Engineer: The target is an Fe2OG dioxygenase domain-containing protein from an unclassified Nitrospira.

Target sequence: MGPCERKLFLDIFYFCFFLELVESFPNIRQRHVNFNFYSYGAGDCLPTHDDTDEAYAANRDRPPPLRRLALATYVHSEWNTDWGGELIIYHARKDPRGNRVLDVAQCIAPEPGSLALFAVPRFHRVCRVDALAGEHKRLSIAGWFMTEHDA

Starting minibinder, 93 residues: QGVLVINLPFEELEKVILFLLAGGAEAEELLEEDDDDDDDDDEEEEEEKKKLKARLKVIKDIIKFLKAVNPDNTEGIKRFERLEEEVKKMLKN

This is the structural model for those sequences.
């Protein structure tokens, strides 16, 4: 049985292949990561955005690193489907008049222990946490793997 | 397409969290702490097949994700494709 086959039975399988996935982006290994804790209580949401760093100014001598991959993982112990707080991922398209329209591509409940990854830019939002959640908090670690500006 | 969702056992979530908060600096240390786990349980062959099938799904999802967001990384994609083949062989036995 080879080393690769033994990895398939490791107690750290998911971490091992998560790490392998992230490291498959060579530019990312050379850059800062930017991750923080977030807590959403009843009434909190994050409006639609695509994670583009709009503070970046083209006239700077050295622009900040680019956000390449967005990650969110959920660390609360339980989450009821009626408490909201879903991550909505959109597809962007143009209507016949040239206006941007966002179609729902995926609705992701913040399941305890789940992790979501997607490329930046991508339109998404966090749906409002419902009042039914009471004092329960939607707890996440979220942020970006970042890289240098490409040519 | 272009979104990967993985459900992690709680024990592995802790390692992911430590990796994220340390900015990736402690990855080797996190891997080394689990090298001593060699508990064999042959009584649960059906349970091992269920675990292996779940892991195959993750490998397939990773391949699909990489093809959508980083198609030029052919070496990375091939590495996961080789793992997919290995798991398929193991499930045939």
């Amino acid at each position: 049985m080879g080393p690769c086959e033994r990895k398939l039975f490791l107690d750290i399988f998911y971490f091992c292949f998560f790490l392998e996935l992230v490291e498959s982006f060579p530019n990312i290994r050379q850059r800062h990561v930017n991750f923080n804790f977030y807590s959403y209580g009843a009434g909190d949401c994050l409006p639609t955005h695509d994670d583009t760093d709009e503070a970046y100014a083209a006239n700077r001598d050295r622009p900040p690193p680019l956000r390449r991959l967005a990650l969110a993982t959920y660390v609360h112990s339980e989450w009821n489907t009626d408490w909201g707080g879903e991550l909505i991922i959109y597809h962007a398209r143009k209507d016949p008049r040239g206006n941007r329209v966002l179609d729902v591509a995926q609705c992701i409940a913040p399941e305890p222990g789940s992790l979501a990854l997607f490329a930046v830019p991508r339109f998404h939002r966090v749906c409002r946490v419902d009042a039914l959640a009471g004092e329960h908090k939607r707890l996440s670690i979220a942020g970006w793997f970042m890289t240098e500006h490409d040519a | 397409q272009g979104v990967l969702v993985i459900n992690l056992p709680f024990e592995e979530l802790e390692k992911v969290i430590l990796f994220l908060l340390a900015g990736g600096a402690e990855a080797e240390e996190l891997l080394e702490e689990d090298d001593d786990d060699d508990d064999d349980d042959d009584e649960e062959e059906e349970e091992e097949k269920k675990k292996l099938k779940a892991r195959l799904k993750v490998i397939k999802d990773i391949i699909k994700f990489l093809k959508a967001v980083n198609p030029d990384n052919t070496e990375g994609i091939k590495r996961f494709e080789r793992l997919e083949e290995e798991v398929k062989k193991m499930l045939k036995n």

What is the site like?

Analyst: It is largely hydrophobic, with aromatic-rich helices beside strands, one of which pairs with the binder's strand. All structures and outcomes here are computed rather than measured.

Engineer: The first trial makes binder edits E12Q and R55E. E12 hydrogen-bonds to the target backbone at F13, Y14 and F15, and R55 at L10. Is the variant a poorer binder than the start?

Analyst: Yes, it is predicted to be poorer. Both positions keep some packing but lose those bonds, and either loss could matter.

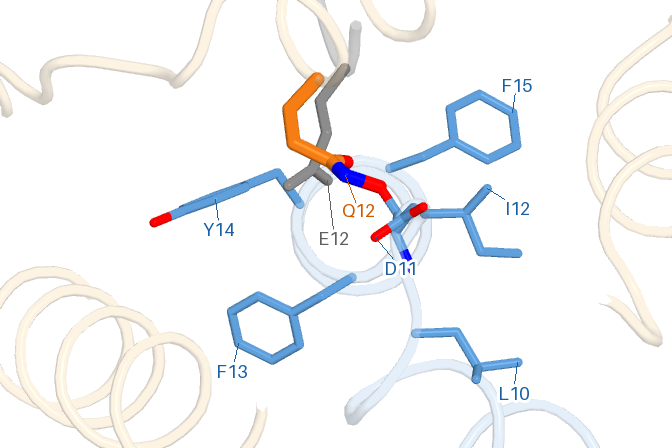
E12Q by target L10 through F15, with the old side chain gray, the new orange and the target blue. Throughout, dashed lines are the polar contacts of just the one model drawn; the text goes by what most predictions agree on, which may be fewer bonds.

Engineer: Where does E12T with L83V land relative to the start? Binder L83 rests against target F17.

Analyst: Far below it in the predictions, with no reliable placement. Threonine may be too short for glutamate's bonds, though L83V could contribute.

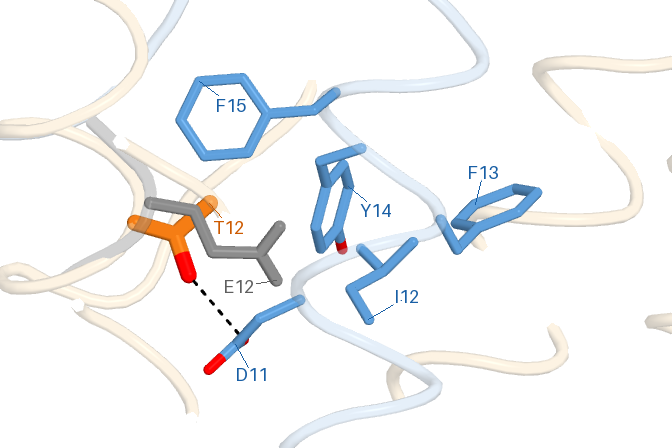
E12T beside target D11 through F15.

Engineer: Would D34S and F80L make the binder better? D34 has no stable partner, while F80 lies against target F17, E20 and L21.

Analyst: Probably not; predicted binding is far worse, and the complex is uncertain. Leucine may underfill the ring's space, but that edit isn't isolated.

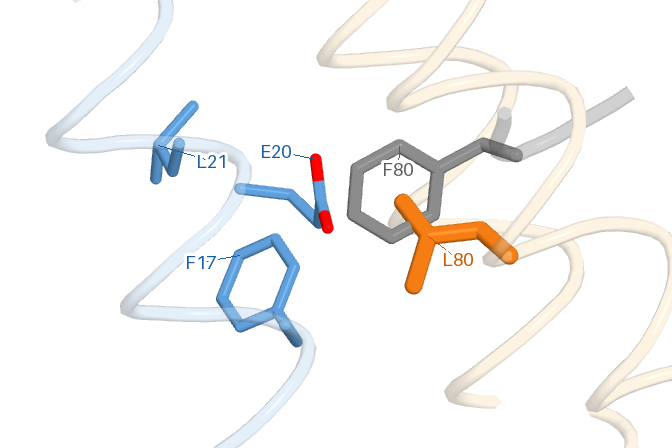
F80L near target F17, E20 and L21.

Engineer: E12L replaces the backbone-bonding glutamate, and R79K an arginine grazing target E20. Is this a poorer binder?

Analyst: Yes, far poorer as modelled, without a dependable pose. Leucine's side chain cannot hydrogen-bond, which is a plausible cause.

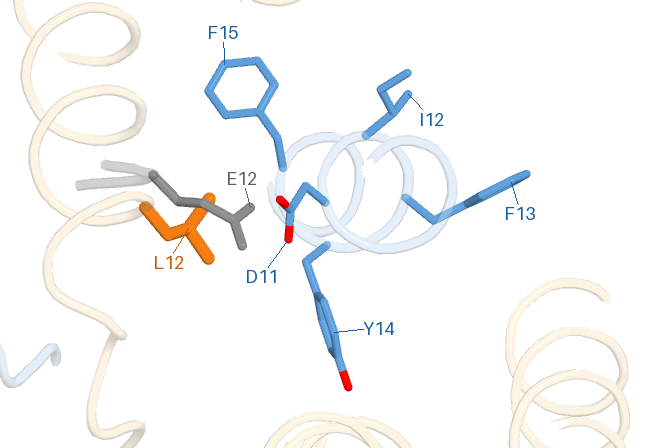
E12L beside target D11 through F15.

Engineer: Where do L4M, L20D, L30V and D34A land together? L4 touches target L117, L20 meets target F35, L71 and F145, L30 meets target F15, and D34 is free.

Analyst: Far below the start, by prediction, with no settled arrangement. I suspect the cost of burying aspartate in a hydrophobic pocket, but four edits share the result.

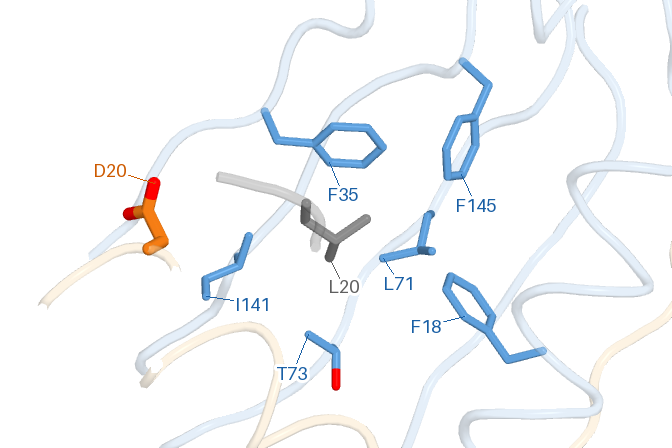
L20D, laid onto the earlier pose, among target F18, F35, L71, T73, I141 and F145.

Engineer: Would Q1N and I6M improve things? Q1's backbone bonds to target R122, while I6 touches target Y14 and pairs with target L115.

Analyst: Probably, yes. Predicted binding improves, making this the current lead. Both positions keep those contacts and a few others disappear, so the contacts don't explain the gain.

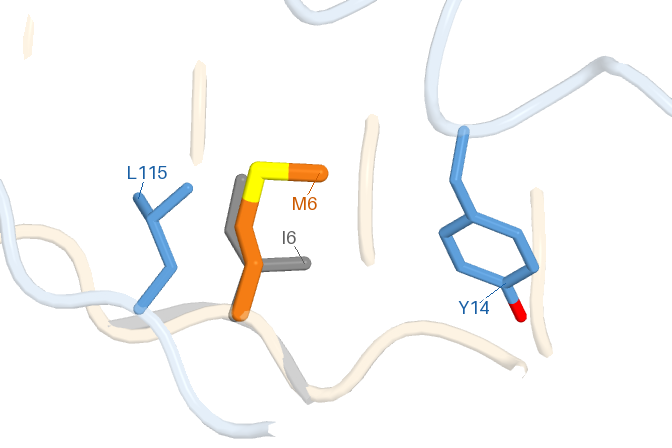
I6M by target Y14 and L115.

Engineer: On that lead come L21V, L30R, D34E and E86Q. In its model, L21, L30 and D34 touch target F37, F15 and I12 respectively, and E86 sits near the target's like-charged E5. Is binding poorer?

Analyst: Yes, it is expected to be. V21 and R30 lose steady contact, while E34 and Q86 only brush the target. Lost hydrophobic packing may outweigh any relief from repulsion.

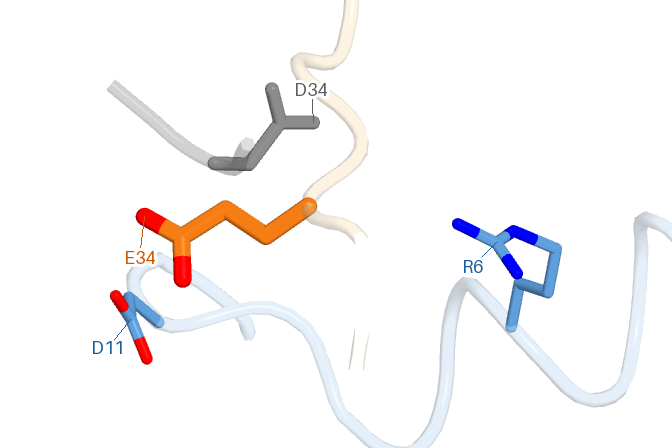
D34E near target R6 and D11, with the old binder laid onto the new pose.

Engineer: E12A trims the backbone-bonding glutamate, and E32K changes a loop residue with no steady partner. Where does that land?

Analyst: Below the current lead in the predictions. A12 merely skims target D11, Y14 and F15, and K32 stays free, so the missing hydrogen bonds are the likelier cause.

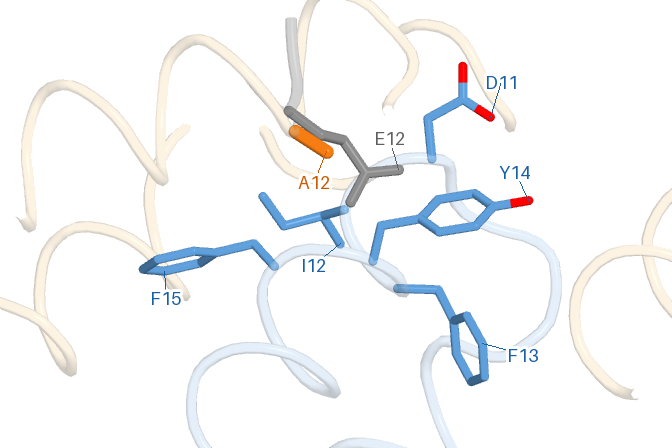
E12A beside target D11 through F15.

Engineer: Would E28K and R55Q help? E28 makes no lasting contact, while R55 now bonds to the target backbone at L8 and L10 and touches target F13.

Analyst: Probably not; modelled binding is worse. K28 stays free, and Q55 bonds to target F9's backbone amid F9, F13 and F17. However, binder E12 loses its bonds to target F13 and Y14, which may be the cost.

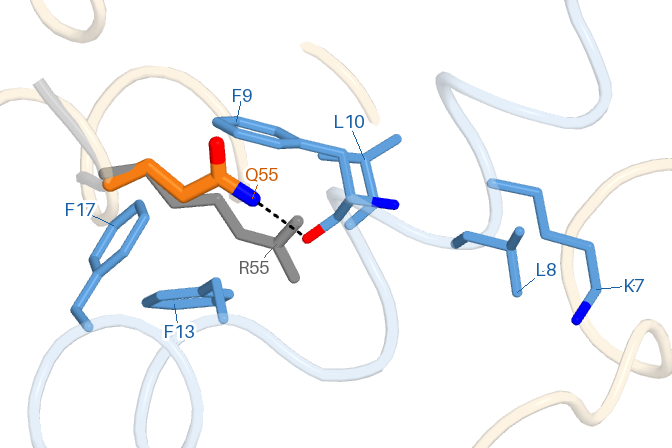
R55Q near target K7 through L10, F13 and F17.

Engineer: E12Q with R55Q changes both of those backbone-bonding side chains. Is it poorer than the current lead?

Analyst: Yes, by prediction. Q12 still bonds to target Y14 and F15 but not F13, and Q55 only leans on target Y14. Charged glutamate probably suits the exposed backbone NH groups at this helix's start better than an amide does.

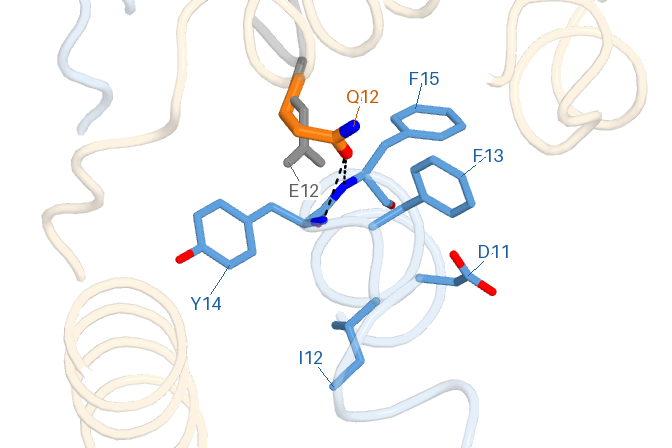
E12Q beside target D11 through F15.

Engineer: Where do I17D and F80K land? I17 touches target I141, and F80 covers target F17, E20 and L21.

Analyst: Far below the current lead as computed, with no trustworthy pose. Both put charge where hydrophobic side chains packed, so either could be responsible.

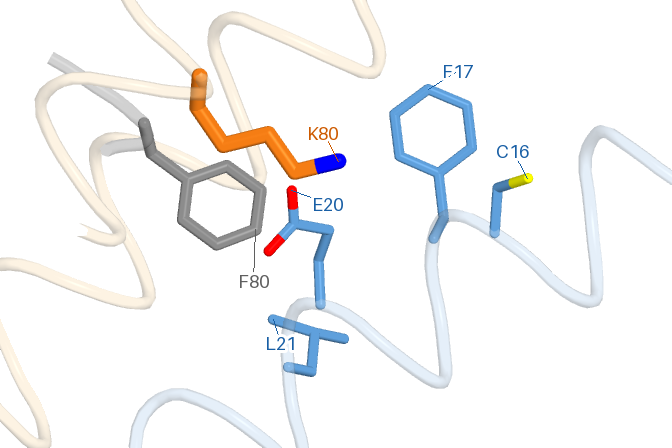
F80K near target C16, F17, E20 and L21.

Engineer: Would L8F, E12D, L20S and L66V make it better? L8 touches target Y14, E12 caps the target helix, L20 fills the pocket by target F35, and L66 meets target L21 and F25.

Analyst: Probably not; the prediction is far worse and the placement unclear. Aspartate keeps the charge with less reach, and serine and valine remove bulk, so several losses may combine.

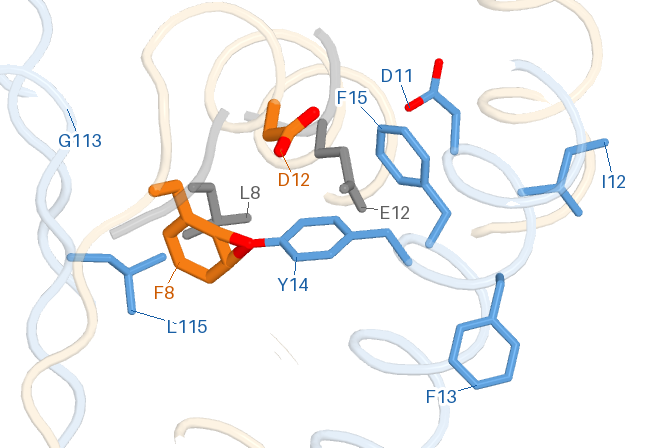
E12D and L8F near target D11 through F15, G113 and L115.

Engineer: Next are M6V, P9F, K15E and G76E. M6 and P9 touch target Y14, K15 meets target I12 and F15, and G76 grazes target S24. Is this a poorer binder?

Analyst: Yes, it is predicted to be far poorer, and no convincing complex emerges. Packing around target Y14 may be disrupted, but no single edit can be blamed.

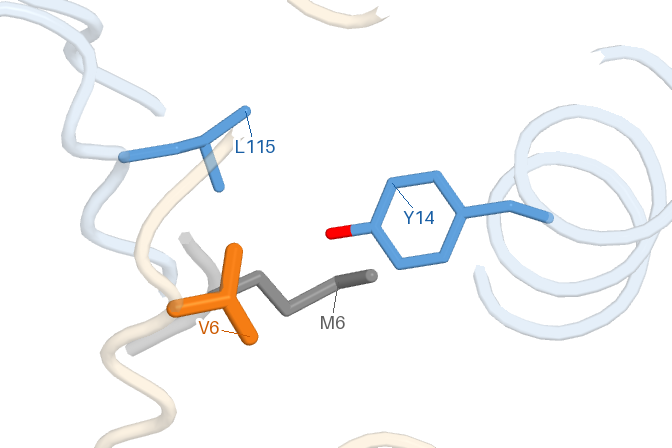
M6V by target Y14 and L115.

Engineer: Where does L31F with I59N land? L31 lies on target F15, C16 and L19, while I59 skims target L8 and F13.

Analyst: Far below the current lead as modelled. F31 loses target L19, N59 meets target F17, and binder E12 loses its bond to target F13. A bulky ring or a polar group among aromatics may disturb the fit.

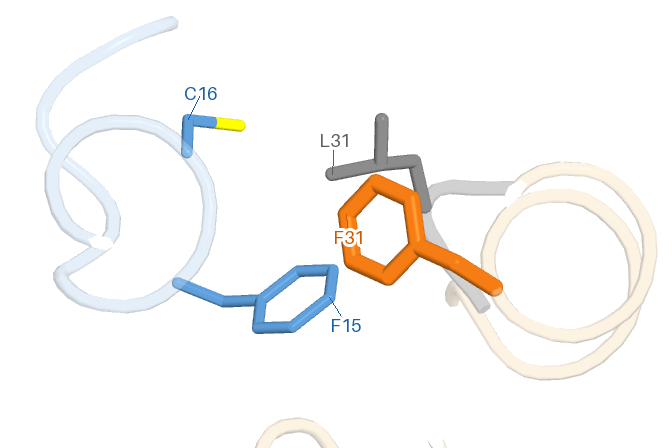
L31F by target F15 and C16, with the old binder laid onto the new pose.

Engineer: Would N1Q, A27P, N70F and F80Y help? N1 bonds to target R122, A27 grazes target L19, N70 touches target F25, and F80 covers target F17, E20 and L21.

Analyst: Probably not; predicted binding is far worse. Q1 keeps its bond, F70 adds packing and Y80 bonds to the target backbone, but P27 has no steady contact and binder L31 loses target C16 and L19. Proline may distort the helix carrying L31.

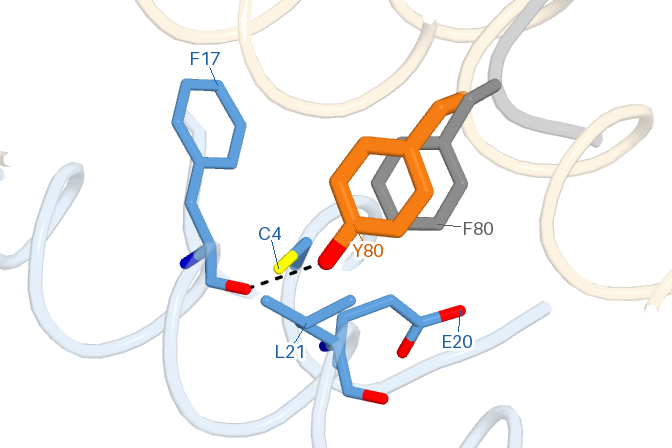
F80Y near target C4, F17, E20 and L21.

Engineer: Now take F19Y, E43Y, R55Q and L83K. F19 nestles among target F15, F18, L19 and F145, and E43 is free. R55 bonds to target L8 and L10, and L83 touches target C4, E5 and F17. Is the variant poorer?

Analyst: No, it is predicted to bind better and becomes the current lead. Y19 keeps the ring's packing and hydrogen-bonds to target H32. K83 lies along target F9 and F17 and forms a salt bridge with target E20. Q55 bonds to target F9's backbone amid F9, F13 and F17, while Y43 brushes target L10.

Adding polar bonds while retaining packing may explain the gain, but no edit is isolated, and R55Q also appears in two poorer variants.

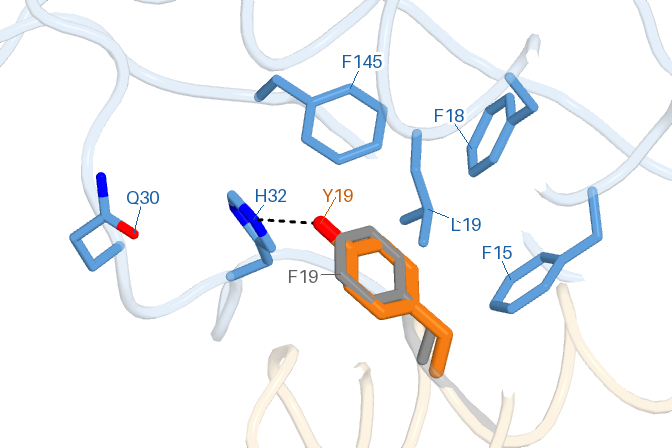
F19Y among target F15, F18, L19, Q30, H32 and F145.

Engineer: Where do L4R, Y43S, E48F and E86D land against that lead? L4 pairs and packs with target L117, E48 touches target L10, and Y43 and E86 graze target L10 and F9 respectively.

Analyst: Far below it by prediction, with no reliable pose. Arginine's charge may be unwelcome at the hydrophobic strand pairing, though the other edits could contribute.

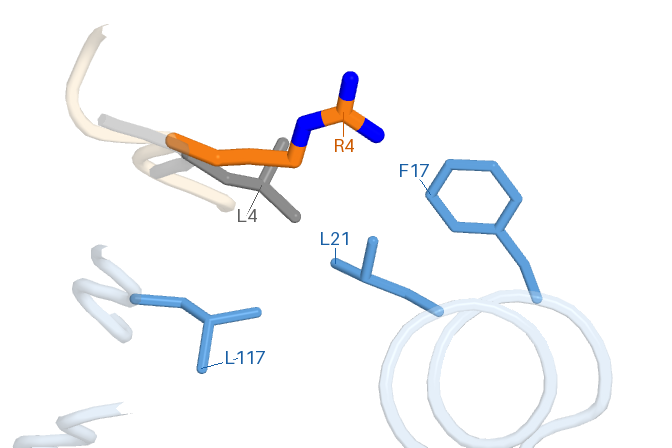
L4R near target F17, L21 and L117.

Engineer: Would L20I, L31K, L52M and F80W make it better? L20 meets target F35, L71 and F145, and L31 meets target F15, C16 and L19. L52 skims target L10, and F80 covers the patch around target F17.

Analyst: Probably not; computed binding is far worse. I20 loses target L71 and K31 keeps only target F15, while M52 and W80 keep their partners. Thinner packing may be responsible, along with binder E12's lost bond to target F13.

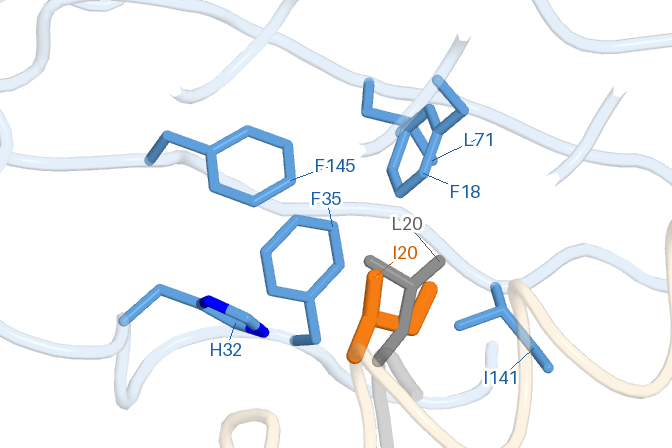
L20I among target F18, H32, F35, L71, I141 and F145.

Engineer: Which design is best overall?

Analyst: The one carrying Q1N, I6M, F19Y, E43Y, R55Q and L83K. It is predicted to bind far better than the start, with a confidently modelled interface.

Final sequence: NGVLVMNLPFEELEKVILYLLAGGAEAEELLEEDDDDDDDDDYEEEEEKKKLKAQLKVIKDIIKFLKAVNPDNTEGIKRFERKEEEVKKMLKN

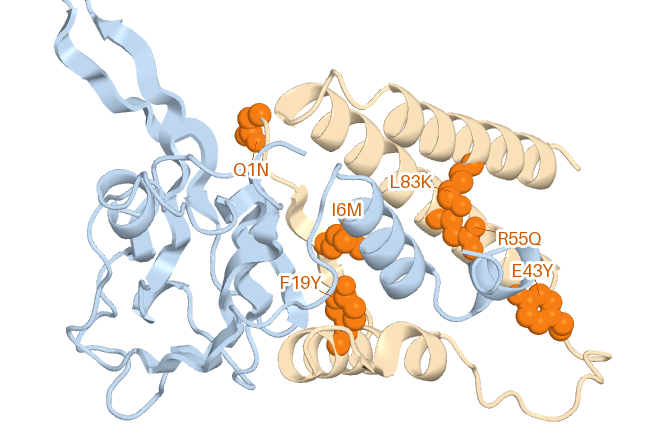
The final complex, with the target pale blue, the binder pale orange and changed side chains as orange spheres.

Engineer: What does this target want from a binder?

Analyst: The predictions favor a binder strand whose hydrophobic L4 and M6 pair with target L117 and L115, and glutamate at binder position 12 to cap the target backbone from F13 to F15. Every variant replacing that glutamate fares worse, though always alongside other edits.

They also favor binder L20 in the pocket of target F35, L71 and F145, binder L31 on target F15, C16 and L19, and binder F80 against target F17 and L21. The best design adds side chains that both pack and bond: Y19 to target H32, Q55 to target F9 and K83 to target E20.

The combined edits argue against charges at binder positions 4, 17, 20, 30, 31 and 80, against reshaping L20, L31 or F80, and against proline within the second helix.